User: The target is an RNA polymerase sigma subunit from Flavobacteriaceae, possibly one domain of it: MNTSEQFISALLEQDNKIISEIYERFFPKTLKFVSQNQGTLDQAKDIFQESLLYIIVGVRQRRLKIICFEAYLFTISRNMWRRELELQKKRVMNQRVETLVDKEVNFAIFMLEQEQMELYREKFNLLSENCKEILSLFFNDVSYEDIIKELLYANINTARQRIFKCRRKLLKIIKSDARFNKIKTNNDGI
The starting binder is a nanobody: EVQLVESGGGVVQPGRSLRLSCAASGFTFRRYNMHWVRQAPGKGLEWIGNIILGSITKYNPSLKSLVTISRDDSTNTLYLQMNSLRAEDTAIYYCARSDLFFRNSPYNLFYFDYWGKGTLVTVSS

Folding the sequences together gives this model.
């Protein structure tokens, strides 16, 4: 049994000895991150505990596969603290005019809460191979020139049209899932 | 079955270069995002970088000047070239696979579905 499997088993079975090791080894990084980002020791403890509970639920209900426990735990803790920070201060929208197109361009790569990111990943993987390839390059900020060379598109306009179609399809299947409305309402408060 | 086997590790003096290899089998190599990740003794995992669709690479900004990732689709082999090695580069180096949804973030390592056993690199005088 590897180290990550040992920690996960300890959480599921409430093995206090190994759970104490989890706190000793992994809490200091969460504490450092929260403290450097306007948080208190008590808030760091709450975030860390919530992260462990999130992992327990994920493994039990969704058969979440965790290959590196430390990295996953810190990722969840960081994302939870970022959400707490946004809840503590009022969200100040940029007063500059932004179009709905600009917001849509960045929608799929926004820093998403863990549950939203998992929903989006699930729907992304339902796309055709061609859509997955071109969107992967697009969301990783690959230039159009490199996209057409790598994927053998005739020209930039053809790639733009394909990206637009693939993004609309992805958004459609994400928005049609009942989980989308539930997650968006809880997270955005809108 | 999916297999990832790293090789090329060993003891190397500071300032030298080293190239690691990862032999991949059991899947369509080009259709996956391939990564290098390392773990220094007593430390957490550190994402080094990835390569998408043959030639598109992204790197951890702290390591970008020291490493180069490449792949050879004809031999299903992923490579990591490391230059100007330092004692802090001592680590177990893993290759890993993810689907194409992966976004370049050192903290999203849970998207990796297969890992190699790793190869040890020791940078020592």
């Amino acid at each position: 049994m590897n180290t990550s499997e040992q920690f996960i088993s300890a959480l599921l079975e409430q093995d206090n000895k190994i759970i104490s090791e989890i706190y000793e080894r992994f809490f200091p990084k969460t504490l450092k991150f929260v403290s450097q980002n306007q948080g208190t020791l008590d808030q760091a403890k709450d975030i860390f505990q919530e992260s462990l509970l999130y992992i327990i639920v994920g493994v039990r209900q969704r058969r979440l596969k965790i290959i590196c426990f430390e990295a996953y735990l810190f990722t969840i803790s960081r994302n939870m603290w970022r959400r707490e920070l946004e809840l503590q201060k009022k969200r100040v929208m940029n007063q500059r005019v932004e179009t709905l197109v600009d917001k849509e361009v960045n929608f799929a790569i926004f820093m998403l809460e863990q549950e939203q990111m998992e929903l989006y990943r699930e729907k992304f993987n339902l796309l055709s191979e061609n859509c997955k390839e071109i969107l992967s390059l697009f969301f990783n900020d690959v230039s159009y020139e490199d996209i057409i060379k790598e994927l053998l598109y005739a020209n930039i306009n053809t790639a733009r049209q394909r990206i637009f179609k693939c993004r609309r399809k992805l958004l459609k299947i994400i928005k049609s899932d009942a989980r989308f409305n539930k997650i968006k309402t809880n997270n955005d408060g809108i | 079955e999916v297999q990832l086997v790293e090789s090329g590790g060993g003891v190397v003096q500071p300032g030298r270069s080293l190239r690691l290899s990862c032999a991949a089998s059991g899947f369509t190599f080009r259709r996956y995002n391939m990564h290098w990740v390392r773990q220094a003794p007593g430390k957490g995992l550190e994402w080094i970088g990835n390569i998408i669709l043959g030639s598109i690479t992204k790197y951890n900004p702290s390591l970008k000047s020291l490493v180069t990732i490449s792949r050879d689709d004809s031999t299903n082999t992923l490579y990591l070239q490391m230059n100007s090695l330092r004692a802090e580069d001592t680590a177990i180096y893993y290759c890993a696979r993810s689907d194409l949804f992966f976004r370049n973030s050192p903290y999203n390592l849970f998207y990796f579905d297969y890992w190699g056993k790793g190869t040890l690199v020791t940078v020592s005088s």
Where do they meet?

Model: On a mostly helical surface. Numbering each chain sequentially, without an antibody scheme, the binder's CDR2 loop meets target Leu137, Asn140 and Glu150, while CDR3 reaches target Thr75, Arg121 and Phe124. All structures and binding outcomes here are predictions, with no measurements behind them.

User: Taking this binder as the baseline, how does Arg31Asp + Asp99Pro alter recognition?

Model: Predicted recognition worsens. Proline cannot keep binder Asp99's salt bridge to target Arg121 or its hydrogen bond to Asn125, and binder Asp31 may repel target Glu129. The variant has no reliable pose to confirm either explanation.

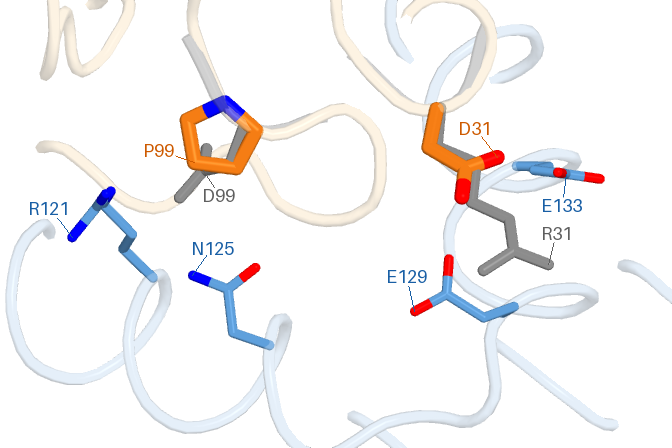
Arg31Asp + Asp99Pro overlaid on the baseline pose, with old side chains gray, new ones orange, and target Arg121, Asn125 and Glu129 blue. These views use one predicted model apiece and draw its polar contacts as dashes; the description keeps to bonds found in a majority of the models.

User: Will Phe101Trp + Phe110Tyr + Asp113Trp let the binder engage more strongly?

Model: No, less strongly, by prediction. Binder Phe101 lies against target Met117, Tyr120, Arg121 and Phe124, Phe110 against target Tyr72, and Asp113 near target Ile67. Larger side chains may crowd these spots, though their placement is uncertain.

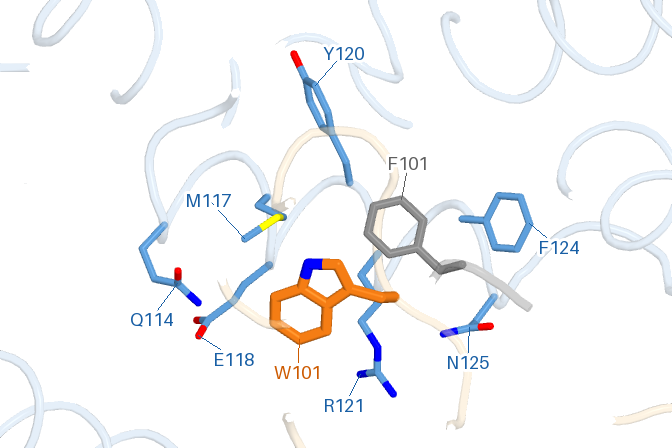
Phe101Trp overlaid on the baseline pose near target Met117, Tyr120 and Phe124.

User: After Phe101Tyr + Phe110Ile, does binding go down?

Model: Yes, predicted binding falls. No trustworthy pose emerges, but the added hydroxyl may suit the largely nonpolar patch around target Phe124 poorly.

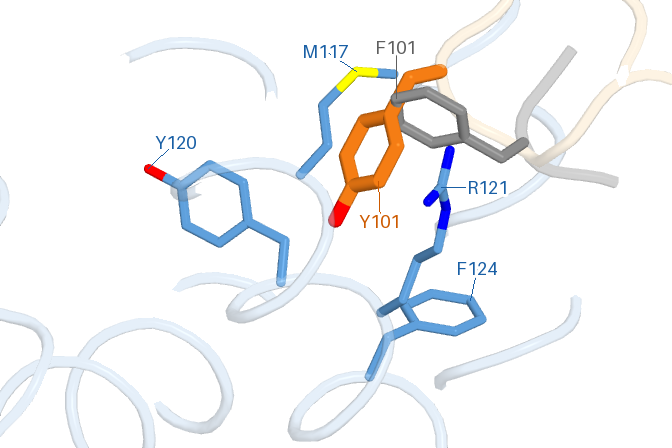
Phe101Tyr beside target Met117, Tyr120, Arg121 and Phe124.

User: How does Leu53Val + Phe110Ser alter recognition?

Model: Predicted recognition improves, making this the baseline. The binder shifts, and its Ser110 keeps contact with target Tyr72 while adding a hydrogen bond to Thr75, which may help. Binder Val53 retains target Glu133 but loses Leu137 and Glu150.

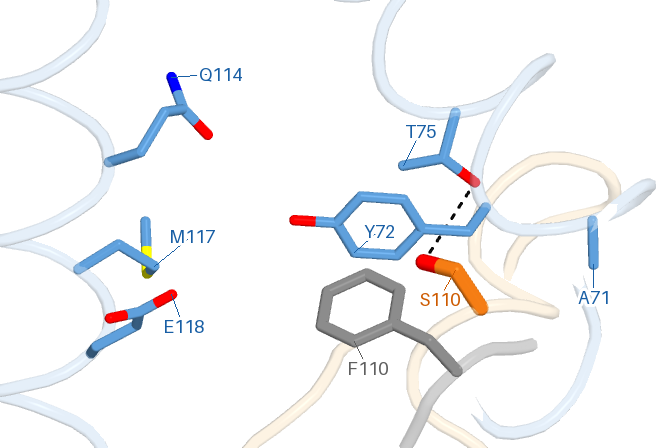
Phe110Ser beside target Tyr72 and Thr75.

User: Will Asn33Gln + Ser55Thr + Phe101Gly strengthen engagement?

Model: No, modelled engagement weakens. Binder Gln33 gains a hydrogen bond to target Ser136, Thr55 keeps those to target Glu150, and Gly101 trades ring packing for a backbone bond to target Tyr120. The pose shifts, breaking binder Leu45's bond to target Glu70. No single replacement can be blamed.

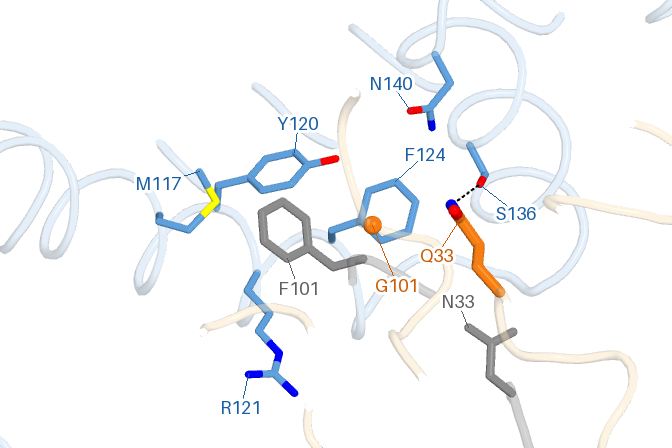
Asn33Gln + Phe101Gly with target Tyr120, Phe124 and Ser136.

User: Does binding drop after Phe101Gly + Ser110Gly?

Model: No, predicted binding rises greatly, and this becomes the baseline. Binder Gly101 only grazes target Tyr120 and Phe124, while Gly110 makes a backbone hydrogen bond to target Thr75. Binder Tyr111 gains a bond to target Asn79, and Trp115 meets target Ala71. Together, the glycines may let the loop settle better.

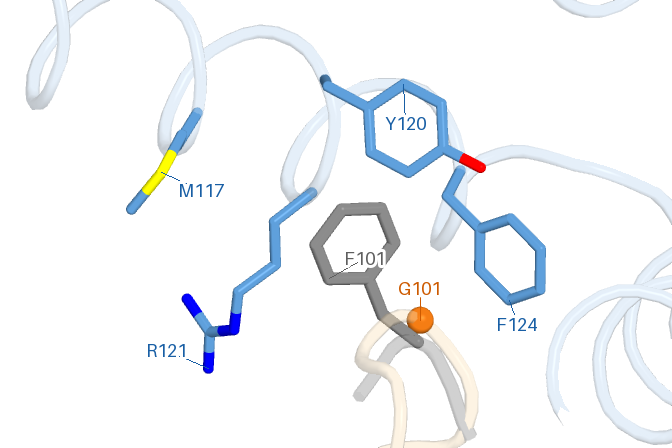
Phe101Gly beside target Tyr120 and Phe124.

User: What does Leu100Ile + Phe102Arg do to recognition?

Model: It worsens sharply in the prediction, leaving no dependable pose. Binder Leu100 fits against target Phe124, Lys132 and Ser136, where isoleucine's branching may be awkward. Binder Phe102 rests on target Arg121, which could repel another arginine.

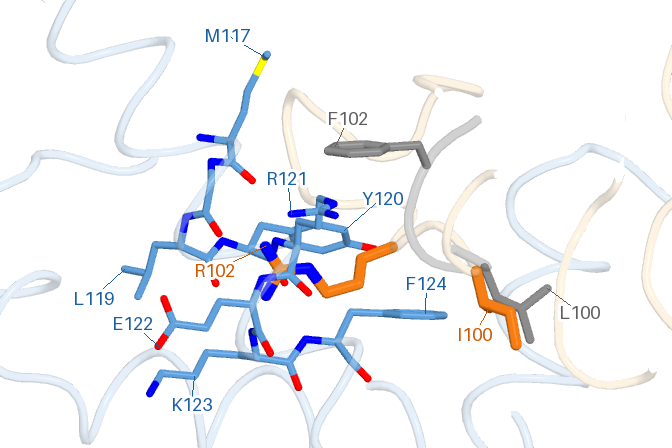
Leu100Ile + Phe102Arg overlaid on the baseline pose near target Arg121 and Phe124.

User: Will Val53Tyr + Leu100Phe + Gly110Gln give a stronger hold?

Model: No, a far weaker one is expected. The new contacts are uncertain, but each replacement adds bulk where the baseline already touches the target, at Leu137, Phe124 and Thr75 respectively, suggesting crowding.

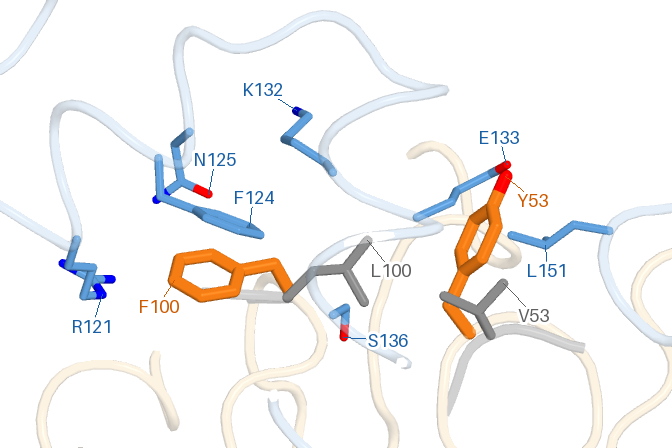
Val53Tyr + Leu100Phe overlaid on the baseline pose near target Phe124, Lys132 and Glu133.

User: After Asn33Ser + Gly101Asp, does binding go down?

Model: Yes, computed binding falls steeply. Both original residues only brush the target, and the variant cannot be placed reliably. A charge beside target Tyr120 and Phe124 might be costly to bury.

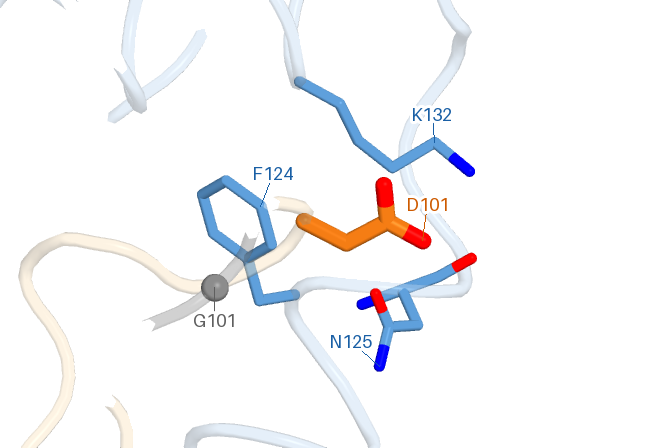
Gly101Asp overlaid on the baseline pose near target Phe124, Asn125 and Lys132.

User: How does Asp99Gly + Leu100Ile alter recognition?

Model: Predicted recognition becomes much worse. The pose is unresolved, but glycine removes the carboxylate that pairs with target Arg121 and Asn125, and isoleucine may again disturb packing against target Phe124.

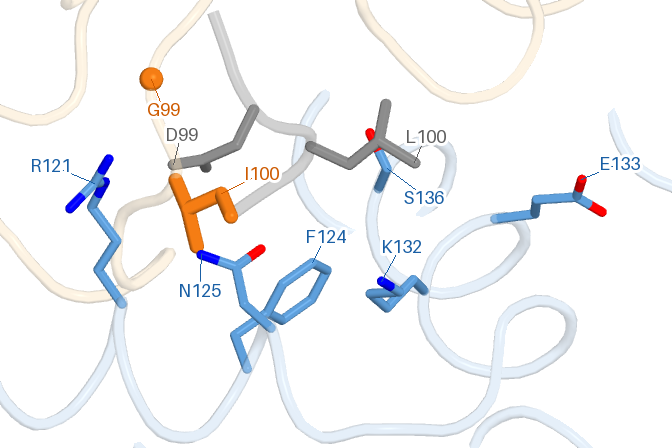
Asp99Gly + Leu100Ile overlaid on the baseline pose near target Arg121, Phe124 and Asn125.

User: Will Tyr107Leu + Leu109Ile let the binder engage more strongly?

Model: No, far less strongly, as modelled. Binder Tyr107 lies against target Phe33, Phe74 and Arg78, with a backbone bond to Thr75. Leucine offers only a backbone bond to target Arg78, perhaps lacking the reach to pack. Binder Ile109's closer contact with target Ala71 does not compensate.

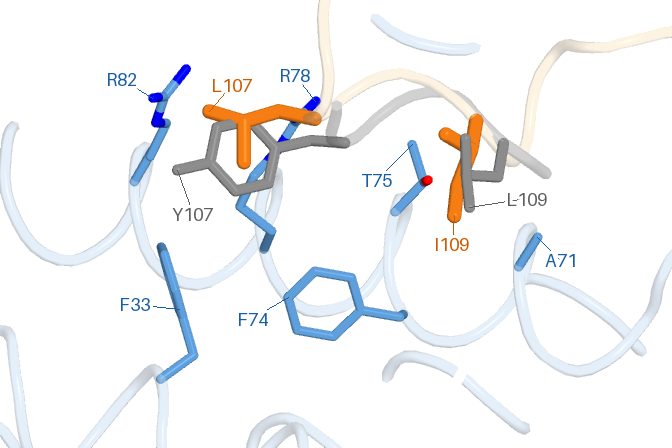
Tyr107Leu + Leu109Ile with target Phe33, Ala71, Phe74 and Arg78.

User: Does binding fall with Arg103Lys + Asn108Phe + Gly110Phe?

Model: Yes, predicted binding falls a long way, with no credible pose. Binder Arg103 pairs with target Asp141, and lysine preserves that charge. Binder Asn108 and Gly110 sit by target Thr75, where two rings may not fit.

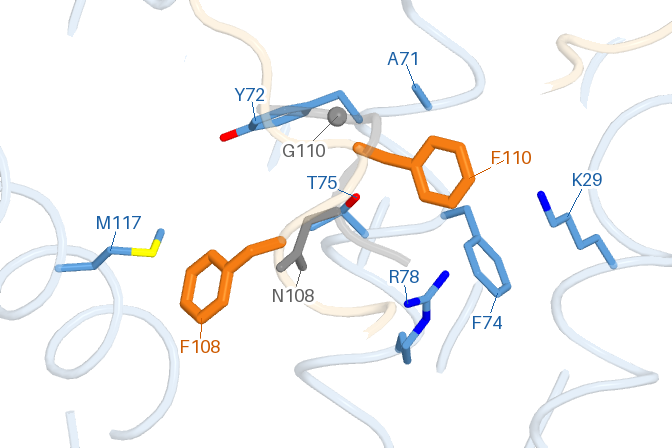
Asn108Phe + Gly110Phe with target Tyr72, Thr75 and Arg78.

User: How does Phe102Ile + Arg103Lys + Asn104Ser change recognition?

Model: Predicted recognition improves, and the variant becomes the baseline. Binder Ile102 still rests on target Arg121, while Lys103 keeps the salt bridge to target Asp141 but loses the bond to Phe139. Binder Ser104 adds a hydrogen bond to target Asn140, a plausible benefit. Target Arg121 gains contact with binder Tyr111 and loses its salt bridge to binder Asp99.

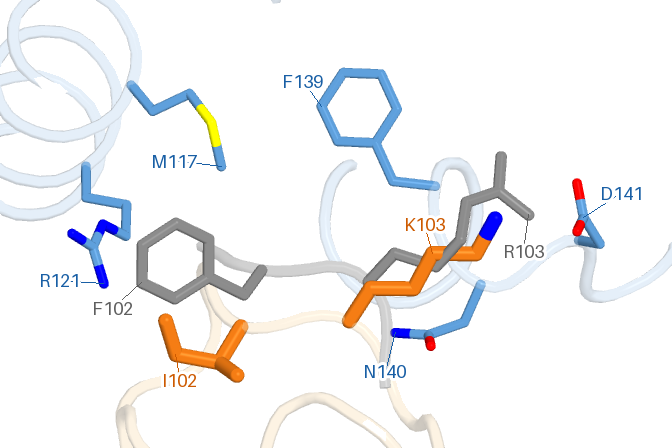
Phe102Ile + Arg103Lys with target Arg121, Phe139 and Asp141.

User: Will Leu100Val + Tyr107Leu strengthen engagement?

Model: No, computed engagement is much weaker. Binder Val100 keeps target Phe124 but loses Lys132, Glu133 and Ser136. Binder Leu107 touches target Phe74 and Arg78 but misses Phe33. Both side chains may be too short.

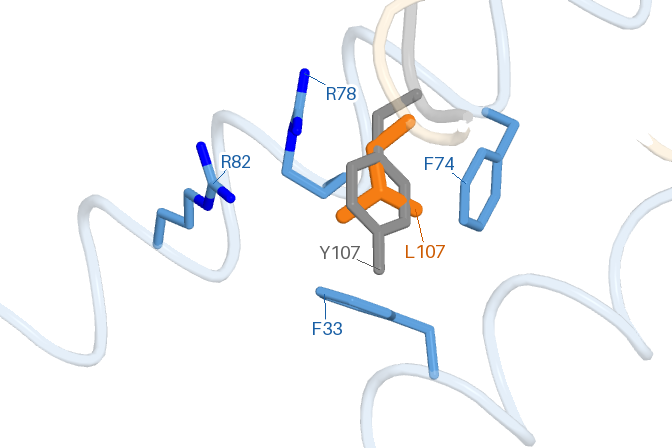
Tyr107Leu beside target Phe33, Phe74 and Arg78.

User: After Gly54Tyr + Tyr111Thr, does binding go down?

Model: Yes, predicted binding drops heavily. Binder Tyr111 spans target Thr75 and Arg121 and hydrogen-bonds to Asn79, whereas threonine scarcely reaches Arg121. That loss may outweigh binder Tyr54's new packing against target Glu150 and Leu151.

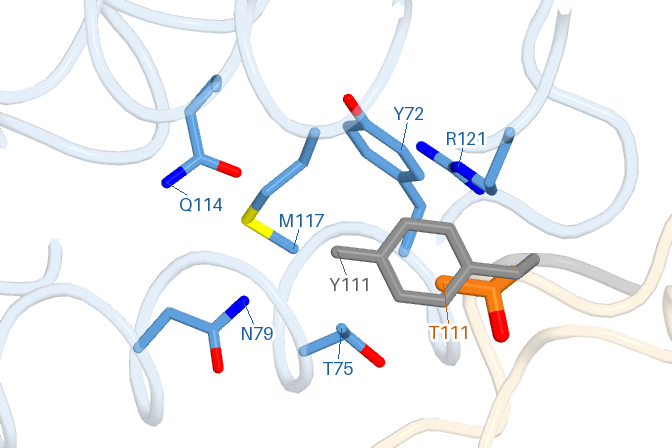
Tyr111Thr beside target Thr75, Asn79 and Arg121.

User: How does Asn33Gln + Tyr107Met alter recognition?

Model: Predicted recognition is about unchanged, so the baseline stays. Binder Met107 preserves contact with target Phe33, Phe74 and Arg78, suggesting that a long, flexible chain can stand in for the ring. Binder Gln33 merely skims target Ser136 and Asn140.

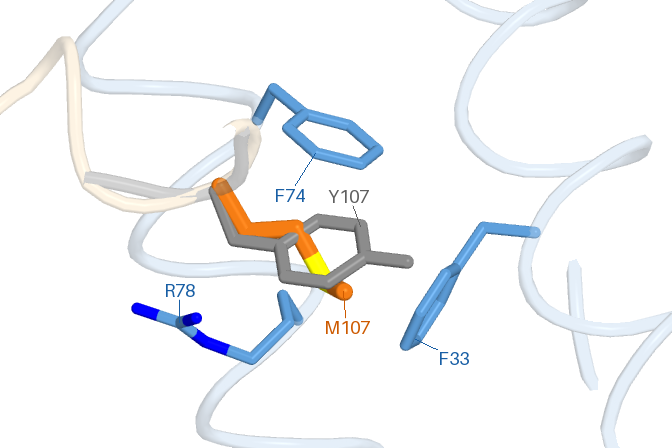
Tyr107Met beside target Phe33, Phe74 and Arg78.

User: Will Val53Asp + Gly101Thr give stronger engagement?

Model: No, weaker engagement is expected. Binder Asp53 gives up contact with target Leu137 and brings negative charge near Glu133 and Glu150, probably causing repulsion. Binder Thr101 gains packing against target Arg121 and Phe124, but binder Asp99 loses its bond to target Asn125.

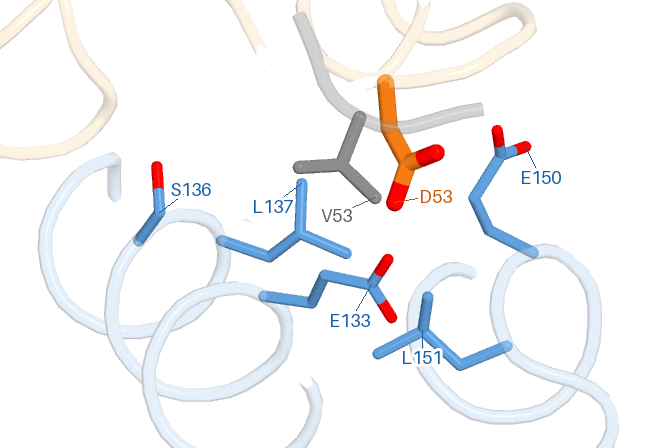
Val53Asp beside target Glu133, Leu137 and Glu150.

User: Does binding decline after Ile52Phe + Ser55Lys + Lys103Phe?

Model: Yes, modelled binding declines greatly. Binder Phe52 adds contact with target Val142, but Lys55 loses serine's side-chain bond to target Glu150. Binder Phe103 exchanges the salt bridge to target Asp141 for packing against target Met111 and Leu112. The pose shifts and framework bonds to target Lys29 and Glu70 break, so lost polar contacts may be responsible.

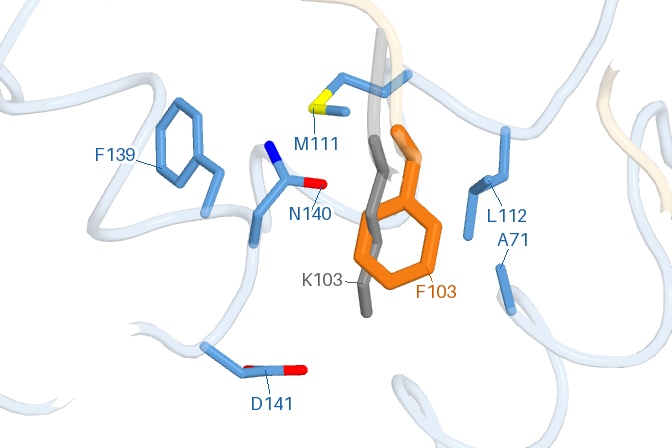
Lys103Phe near target Met111, Leu112 and Asp141, with the baseline overlaid on the variant's pose.

User: Which design comes out best overall?

Model: The one carrying Leu53Val + Phe101Gly + Phe102Ile + Arg103Lys + Asn104Ser + Phe110Gly. It has a confidently modelled interface and is predicted to bind far better than the start.
Its sequence is: EVQLVESGGGVVQPGRSLRLSCAASGFTFRRYNMHWVRQAPGKGLEWIGNIIVGSITKYNPSLKSLVTISRDDSTNTLYLQMNSLRAEDTAIYYCARSDLGIKSSPYNLGYFDYWGKGTLVTVSS

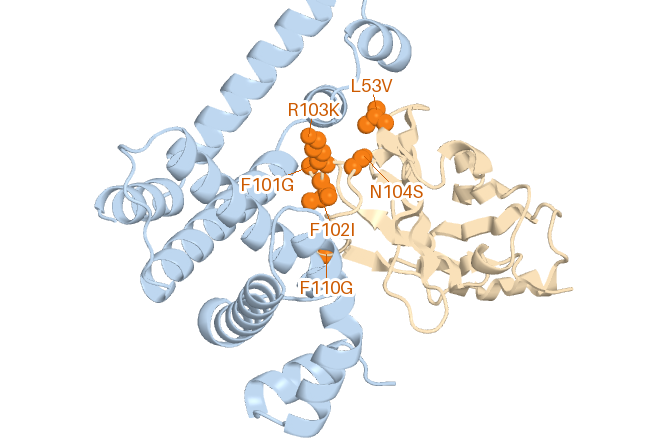
The final complex, with the target pale blue, the binder pale orange and side chains that differ from the start as orange spheres.

User: What does this target want from a binder?

Model: Replacements come in groups, so individual preferences are inferences. The predictions favor three packing anchors in CDR3: Leu100 against target Phe124 and Lys132, Tyr111 reaching target Asn79 and Arg121, and tyrosine or methionine at 107 reaching target Phe33 and Phe74. Alongside these, they favor glycines at binder positions 101 and 110 together.

They also favor polar partners: binder Asp99 for target Asn125, Lys103 for target Asp141, Ser104 for target Asn140 and Ser55 for target Glu150. Aliphatic binder Ile52 and Val53 cover target Leu137, while framework Gln39 and Leu45 bond to target Glu70.

In the binder, the predictions argue against shortening or reshaping Leu100, leucine at 107, a short residue at 111, bulk at 101 or 110, and negative charge at 53 or 101.